A proline on the loop leading into a strand of the target marked the site examined here, which also took in a neighbouring helix bearing both charged and nonpolar side chains. The target was the UPF0102 protein SAMN06265361_102114 from Thermoactinomycetaceae, and the binder was a nanobody (VHH). All structures and all changes in binding were computed from models of the complex, and none was measured.

Target sequence: MNRDRRQTVGRIGEEAAARLLMKKGYRILDRNWRSKLGEIDIVASQGELLVIVEVRTTTGNHFGAGMESVDYRKQQKVRRLATQYAQMHHRLGCPQRIDVMSVLLSRDLTPVRIDHIEGAF

Starting nanobody: QWQLVESGGGLVQAGGSLRLSCTASGFILSEFINGWYRQTAGNEREWVAFILNSGSTLYADSVKGRFTISRDNAKNTVYLQMNSLKPEDTAVYYCATFDITIGGTNSYWGQGTPVTVSS

Predicted starting complex, target first:
């Protein structure tokens, strides 16, 4: 309910997101990729397209979950991380897209809903 | 028809062990997130453990170190090994499976298997 619970919620959400991406035909390249700037939740490809995925997981009674946009400061951080990833993996010349996947869990951690917003920012 | 069938519940003394089983028919468990939940009378259902598609496991704090979730893909069965049982573990235990698809999220639940831990 504390730090351990938030980590558990996040791991469930990321697994659900990765699963949905694979069912859509994406290839998962990395998960929880870290640099000094921060962390990318999922890096995937769809053909030559490099897809950077921000996963947002919430618990609750369904109201407003998954509908909040990523704030501007976070968006800029994710854009910088995406460029850094592409640079380090020799993919700066590849097309790139940033997606948001919103995962809602009930209070008992049951997966309820996933929204996949392609090209979110 | 897609079904989950739990078994292995019963009466056990505190400090004892039980192994719950949940066998799926009509679908392949390893393609989904599988879990165990429990519920006591008058209370909300409580999450106990997950085994993820990757095989990674997650546990509620109250059972960590005592319970182990595992999956046997050949038998299409998920297990909950419950050791060092306490009276507080008394509940009806439910197996659940969550399918995450392009069209939405589906859940499948067993009928429950009661566990009683006597002091």
């Amino acid at each position: 309910m504390n730090r351990d619970r938030r980590q558990t919620v996040g791991r469930i959400g990321e697994e659900a997101a990765a699963r949905l991406l694979m069912k859509k035909g994406y290839r998962i390249l990395d998960r929880n990729w870290r640099s000094k700037l921060g962390e990318i939740d999922i890096v995937a490809s769809q053909g030559e397209l490099l897809v950077i995925v921000e996963v947002r997981t919430t618990t609750g009674n369904h109201f407003g979950a998954g509908m909040e946009s990523v704030d501007y400061r976070k968006q800029q951080k994710v854009r910088r991380l995406a460029t850094q990833y592409a640079q380090m993996h020799h993919r700066l010349g590849c097309p790139q897209r940033i997606d948001v996947m919103s995962v809602l869990l009930s209070r008992d951690l049951t997966p309820v809903r996933i929204d996949h917003i392609e090209g979110a920012f | 028809q897609w079904q989950l069938v739990e078994s292995g519940g019963g009466l056990v003394q505190a400090g004892g062990s039980l192994r719950l089983s949940c066998t799926a028919s009509g679908f392949i468990l390893s393609e989904f997130i599988n879990g165990w939940y429990r519920q006591t009378a008058g209370n909300e259902r409580e999450w106990v453990a997950f085994i993820l598609n990757s095989g990674s496991t997650l546990y509620a704090d109250s059972v960590k170190g005592r319970f182990t979730i595992s999956r046997d893909n050949a038998k299409n069965t998920v297990y909950l090994q419950m050791n060092s049982l306490k009276p507080e573990d008394t509940a009806v235990y439910y197996c659940a499976t969550f399918d995450i698809t392009i069209g939405g999220t589906n859940s499948y639940w067993g009928q429950g298997t009661p566990v009683t831990v006597s002091s």

Residues were numbered sequentially along each chain, not by an antibody scheme. Each step made a substitution in the nanobody and was compared with the current lead, initially the starting design.

Once Glu31Asp was in the sequence, predicted affinity was about the same. This CDR1 residue had hydrogen-bonded through its backbone to target Arg19 and also rested against it. The shorter aspartate kept only the hydrogen bond, and binder Ser54 lost its backbone bond to target Glu15. Neither loss appeared to matter much, and the current lead was retained.

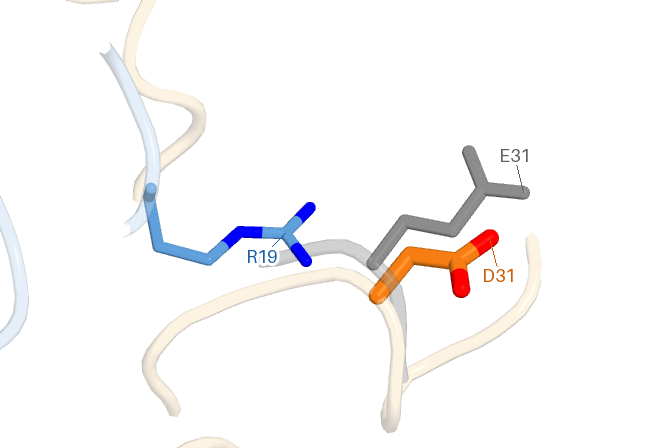
Glu31Asp beside target Arg19, with the old side chain in gray, the new one in orange and target residues in blue. In every panel, a dashed line is a polar contact in that particular model; the discussion ignores those that don't recur across predictions.

With Leu58Phe, the modelled interaction was essentially undisturbed. The ring lay against target Thr8, Arg11 and Ile12, as the CDR2 leucine had. Elsewhere, binder Ile102 exchanged target Lys24 for Asp115, and binder Asn53 lost its backbone bond to target Glu15. The larger side chain brought no evident advantage and was not kept.

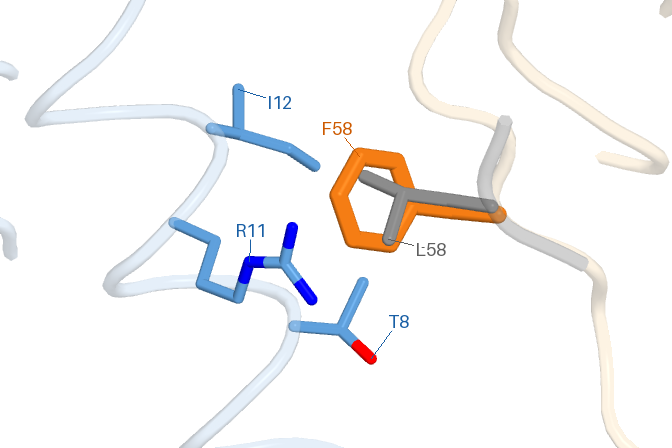
Leu58Phe with target Thr8, Arg11 and Ile12.

In short, Phe98Leu gave far worse predicted binding. The CDR3 phenylalanine had sat against Thr110 and Pro111 of the target loop, and leucine reached the same residues. Binder Ser54 lost its bond to target Glu15, but that had been tolerated before. The contacts thus did not explain the drop, although a flat ring may fit against proline better than a branched chain does.

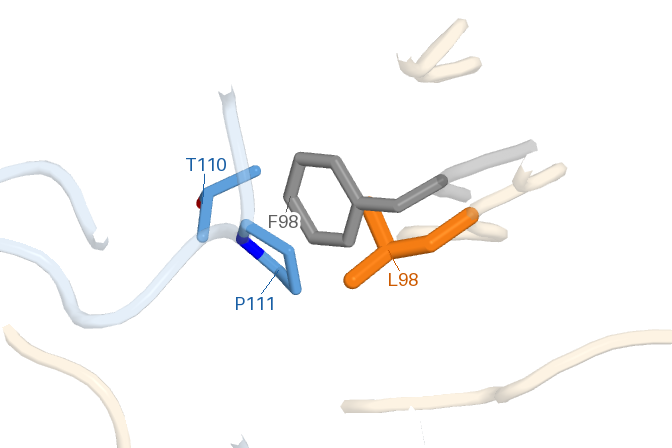
Phe98Leu with target Thr110 and Pro111.

Once Leu58Asp was introduced, computed affinity was lower. Aspartate still touched target Thr8 and Arg11 and formed a salt bridge with the arginine, but it gave up target Ile12, and the bond from binder Ser54 to target Glu15 was again absent. Since leucine and phenylalanine both reached Ile12, covering that nonpolar residue was probably worth more than the added charge pair.

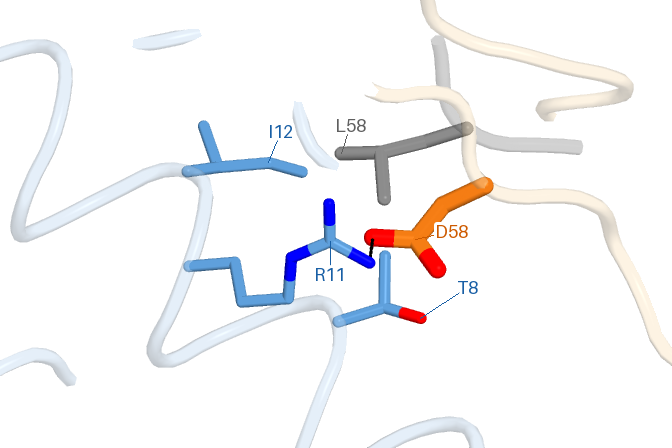
Leu58Asp with target Thr8, Arg11 and Ile12.

Due to Leu52Gln, the predicted interaction was undermined. Both the old and the new CDR2 side chain lay against target Glu15, and no other contact changed. The contacts offered no explanation, though a polar amide may be a poorer cover than leucine for the aliphatic stem of the glutamate.

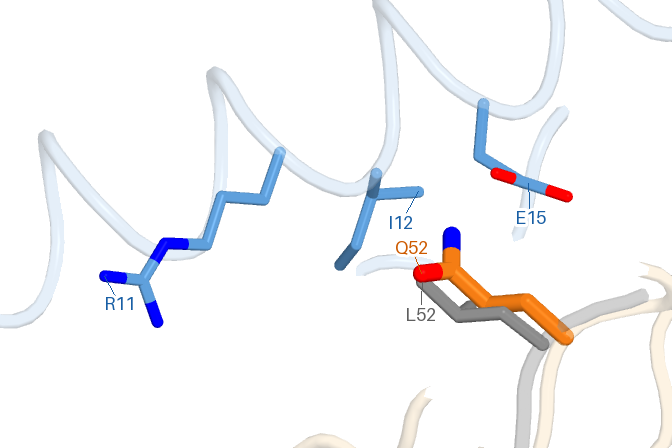
Leu52Gln with target Arg11, Ile12 and Glu15.

For Leu52Ile, the prediction was worse binding. Isoleucine preserved the contact with target Glu15, but binder Asn53 and Ser54 lost their backbone hydrogen bonds to that residue. Branching closer to the main chain may have shifted this turn of CDR2, which suggested that hydrophobicity alone was not enough here.

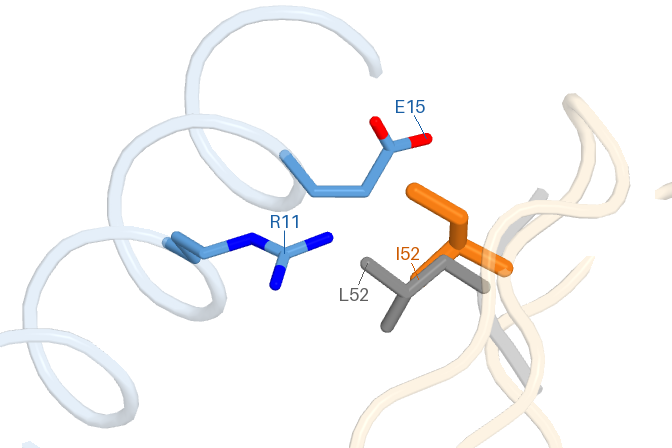
Leu52Ile with target Arg11 and Glu15.

Once Asn53Lys was in place, predicted affinity was far lower. The backbone at this CDR2 position still bonded to target Glu15, although that of binder Ser54 no longer did. The lysine also came to rest against target Arg19, and repulsion between these positive side chains was the most plausible cause of the decline.

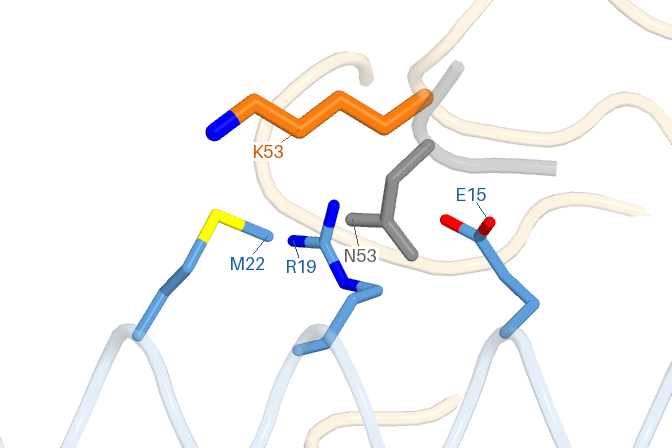
Asn53Lys with target Glu15, Arg19 and Met22.

Owing to Phe98Glu, the modelled interaction was severely weakened. The variant could not be placed reliably on the target, so its contacts were unknown. A carboxylate would presumably be costly to bury where phenylalanine had covered target Thr110 and Pro111, neither of which offers a compensating charge.

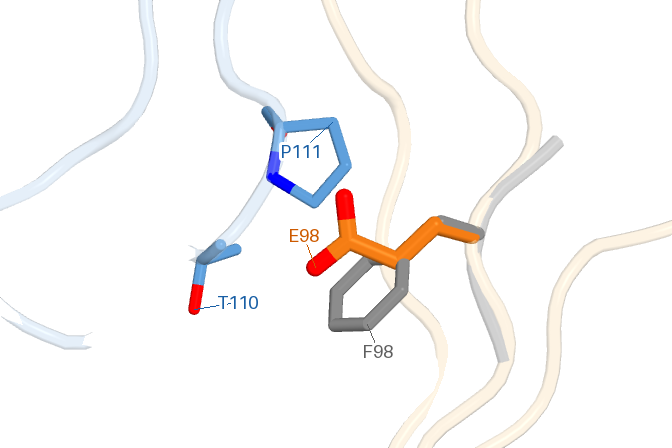
Phe98Glu laid onto the earlier design's pose, with target Thr110 and Pro111.

Put briefly, Leu52Tyr was expected to bind worse. Tyrosine met target Glu15 as leucine had, but the backbone bonds from binder Asn53 and Ser54 to that glutamate disappeared, and binder Phe50 parted from target Leu109. The bulky ring may have displaced CDR2 as a whole.

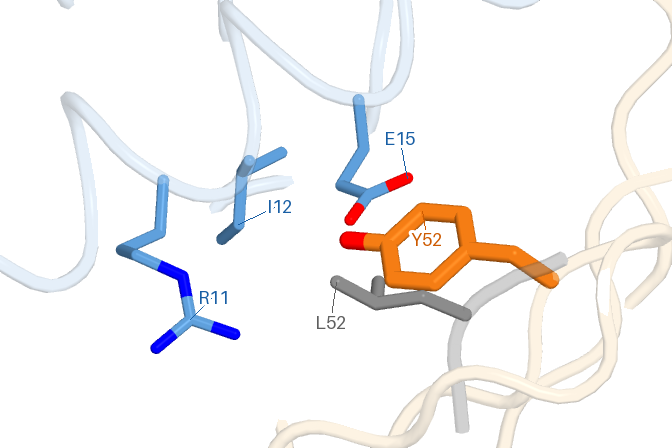
Leu52Tyr with target Arg11, Ile12 and Glu15.

Once Phe50Ile was in the sequence, computed affinity fell sharply. This CDR2 phenylalanine had spanned Ile12 on the target helix and Leu109 on the target loop, whereas isoleucine reached only Ile12. Tyr37 of the binder framework also traded its hydrogen bond to target Thr110 for simple packing. The reach of the ring seemed necessary to engage helix and loop together.

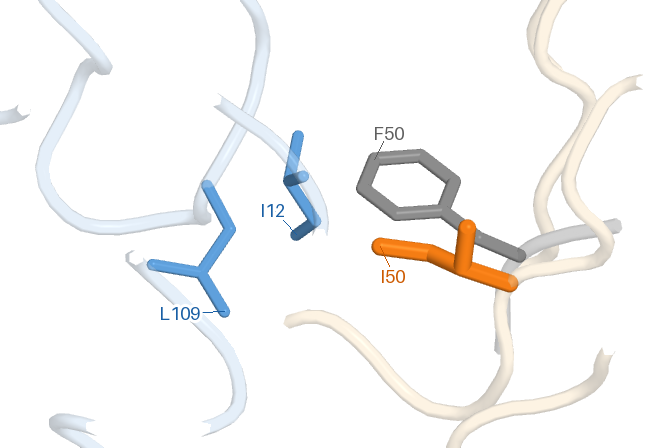
Phe50Ile with target Ile12 and Leu109.

Due to Ile33Lys, the predicted interaction was greatly impaired. The CDR1 isoleucine had only grazed target Glu15, and the lysine variant yielded no dependable binding geometry. So light a contact did not account for the result, but there may have been no room for a long, charged side chain, even near a glutamate.

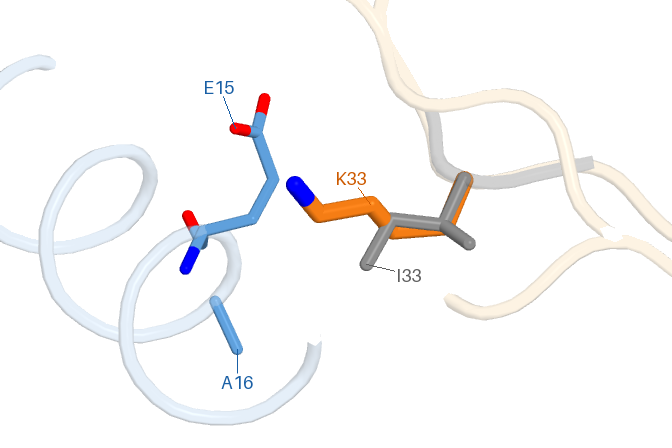
Ile33Lys laid onto the earlier design's pose, with target Glu15 and Ala16.

For Leu52His, the calculation pointed to far worse binding. Leucine had lain against target Glu15, but with histidine the arrangement of the complex was too uncertain to assign contacts. A side chain that is both polar and rigid may have combined the drawbacks of glutamine and tyrosine.

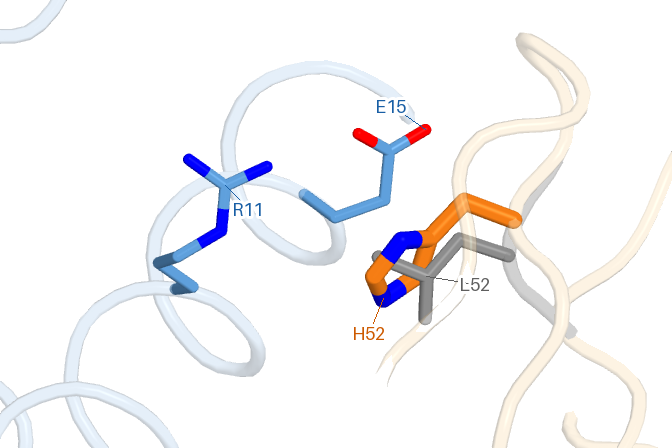
Leu52His with target Arg11 and Glu15.

Once Leu52Val was introduced, predicted affinity was lower. Valine maintained contact with target Glu15, while binder Ser54 lost its bond to it. Polar, aromatic and beta-branched replacements had all fallen short, implying a preference for the particular shape of leucine. No substitution had been carried forward, and the starting design remained the current lead.

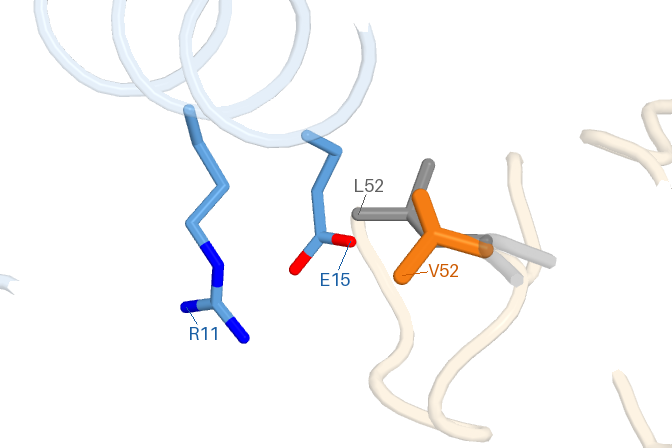
Leu52Val with target Arg11 and Glu15.

Due to Phe98His, the modelled interaction was reinforced. Histidine took over the contacts of phenylalanine with target Thr110 and Pro111. In addition, binder Trp47 now met target Asp108, and binder Ile100 met target Arg19 and Leu20. Set beside the leucine and glutamate results, this suggested that the position needed a flat ring and that a smaller one let the surrounding surfaces settle closer. The variant became the current lead.

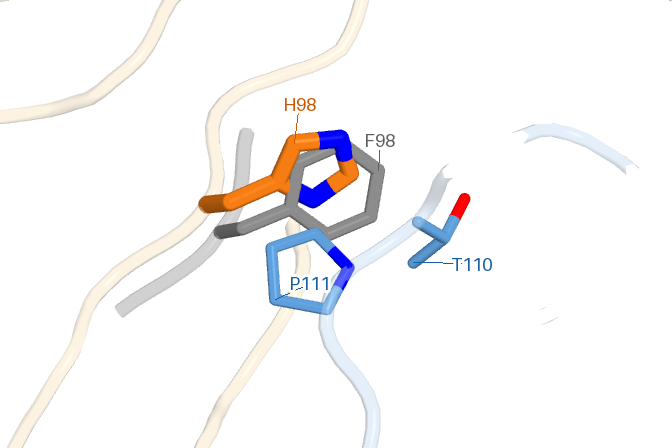
Phe98His with target Thr110 and Pro111.

In short, adding Thr105Ile gave better predicted binding. In the current lead, this CDR3 threonine had touched target Pro111 and Val112 and hydrogen-bonded to their backbone. Isoleucine gave up that bonding but extended the packing along the target strand to Arg113 and Ile114, while binder Ile100 lost contact with target Pro111. The broader nonpolar contact apparently outweighed these losses, and the substitution was kept alongside Phe98His.

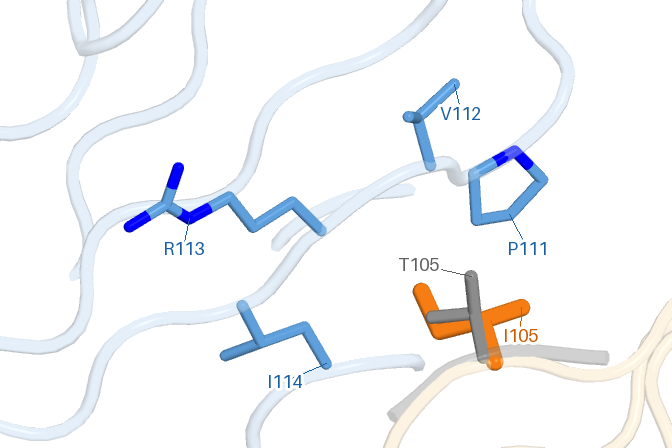
Thr105Ile with target Pro111, Val112, Arg113 and Ile114.

Once Phe32Met was added, computed affinity was higher. Neither side chain at this CDR1 position made a lasting contact with the target, and the only change noted was the loss of a salt bridge between binder Asp99 and target Lys23. The contacts did not explain the gain, which may have arisen indirectly through the packing of the binder's own loops. The substitution joined the current lead.

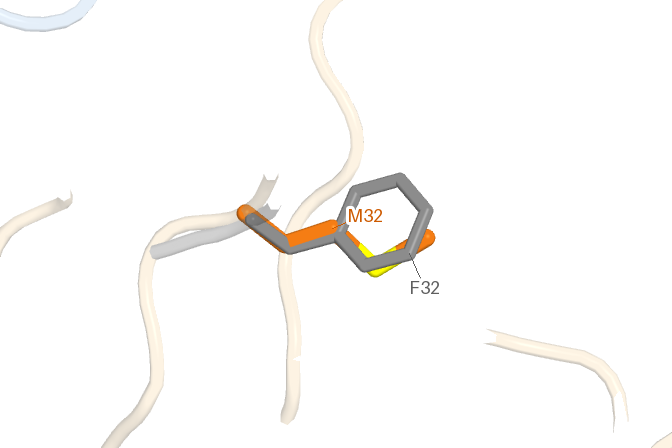
Phe32Met, with no target residue close enough to be drawn.

Owing to Ile105Tyr, the predicted interaction was strongly undermined. Tyrosine retained target Pro111 and Ile114 but lost Val112 and Arg113. The salt bridge from binder Asp99 to target Lys23 returned, and binder Ile100 gained a backbone hydrogen bond to the same lysine, but these did not compensate. The ring was probably too large to lie along the strand, and isoleucine was retained.

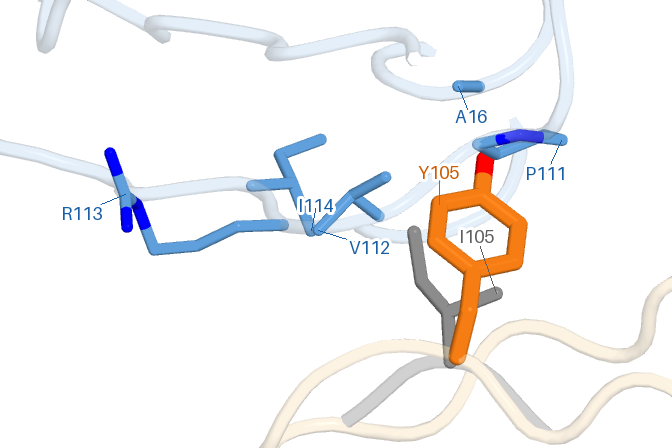
Ile105Tyr with target Ala16, Pro111, Val112, Arg113 and Ile114.

The highest-ranked design of the series was Phe32Met/Phe98His/Thr105Ile. It was predicted to bind far better than the starting nanobody, and its interface was modelled with confidence.

Final nanobody: QWQLVESGGGLVQAGGSLRLSCTASGFILSEMINGWYRQTAGNEREWVAFILNSGSTLYADSVKGRFTISRDNAKNTVYLQMNSLKPEDTAVYYCATHDITIGGINSYWGQGTPVTVSS

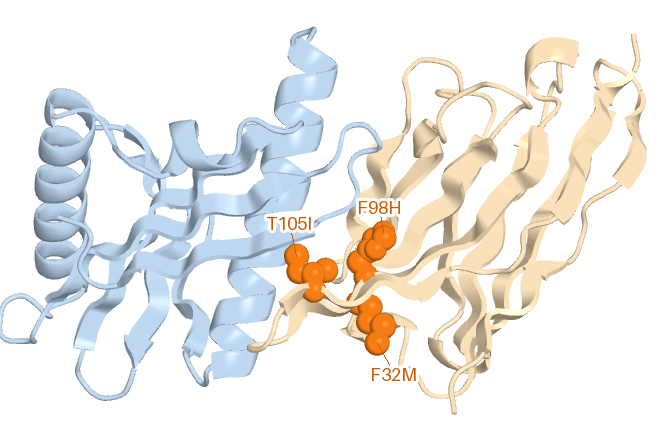
The whole final complex, with the target in pale blue, the binder in pale orange and the side chains of Phe32Met/Phe98His/Thr105Ile as orange spheres.

Along the target loop and strand, the predictions favored a compact ring at binder position 98, best of all histidine, against target Thr110 and Pro111, and isoleucine at binder position 105 against target Pro111 through Ile114. They also favored binder Phe50 as the link between target Leu109 and Ile12. The binder framework supported this region through Tyr37, Trp47 and salt bridges from Glu44 and Arg45 to target Arg107 and Asp108, respectively, although these positions were not varied.

Along the target helix, the predictions favored leucine at binder position 52 and isoleucine at 33 beside target Glu15, asparagine over lysine at binder position 53, and leucine or phenylalanine at 58 to cover target Ile12. Methionine was preferred at binder position 32 despite having no steady contact, and either acidic residue served at 31. The binder substitutions to avoid were lysine at 33 or 53, an acid at 58 or 98, an aliphatic chain in place of the ring at 50 or 98, and a ring at 52 or 105. Overall, predicted binding appeared to depend more on side chains of the right size and shape than on added salt bridges or hydrogen bonds.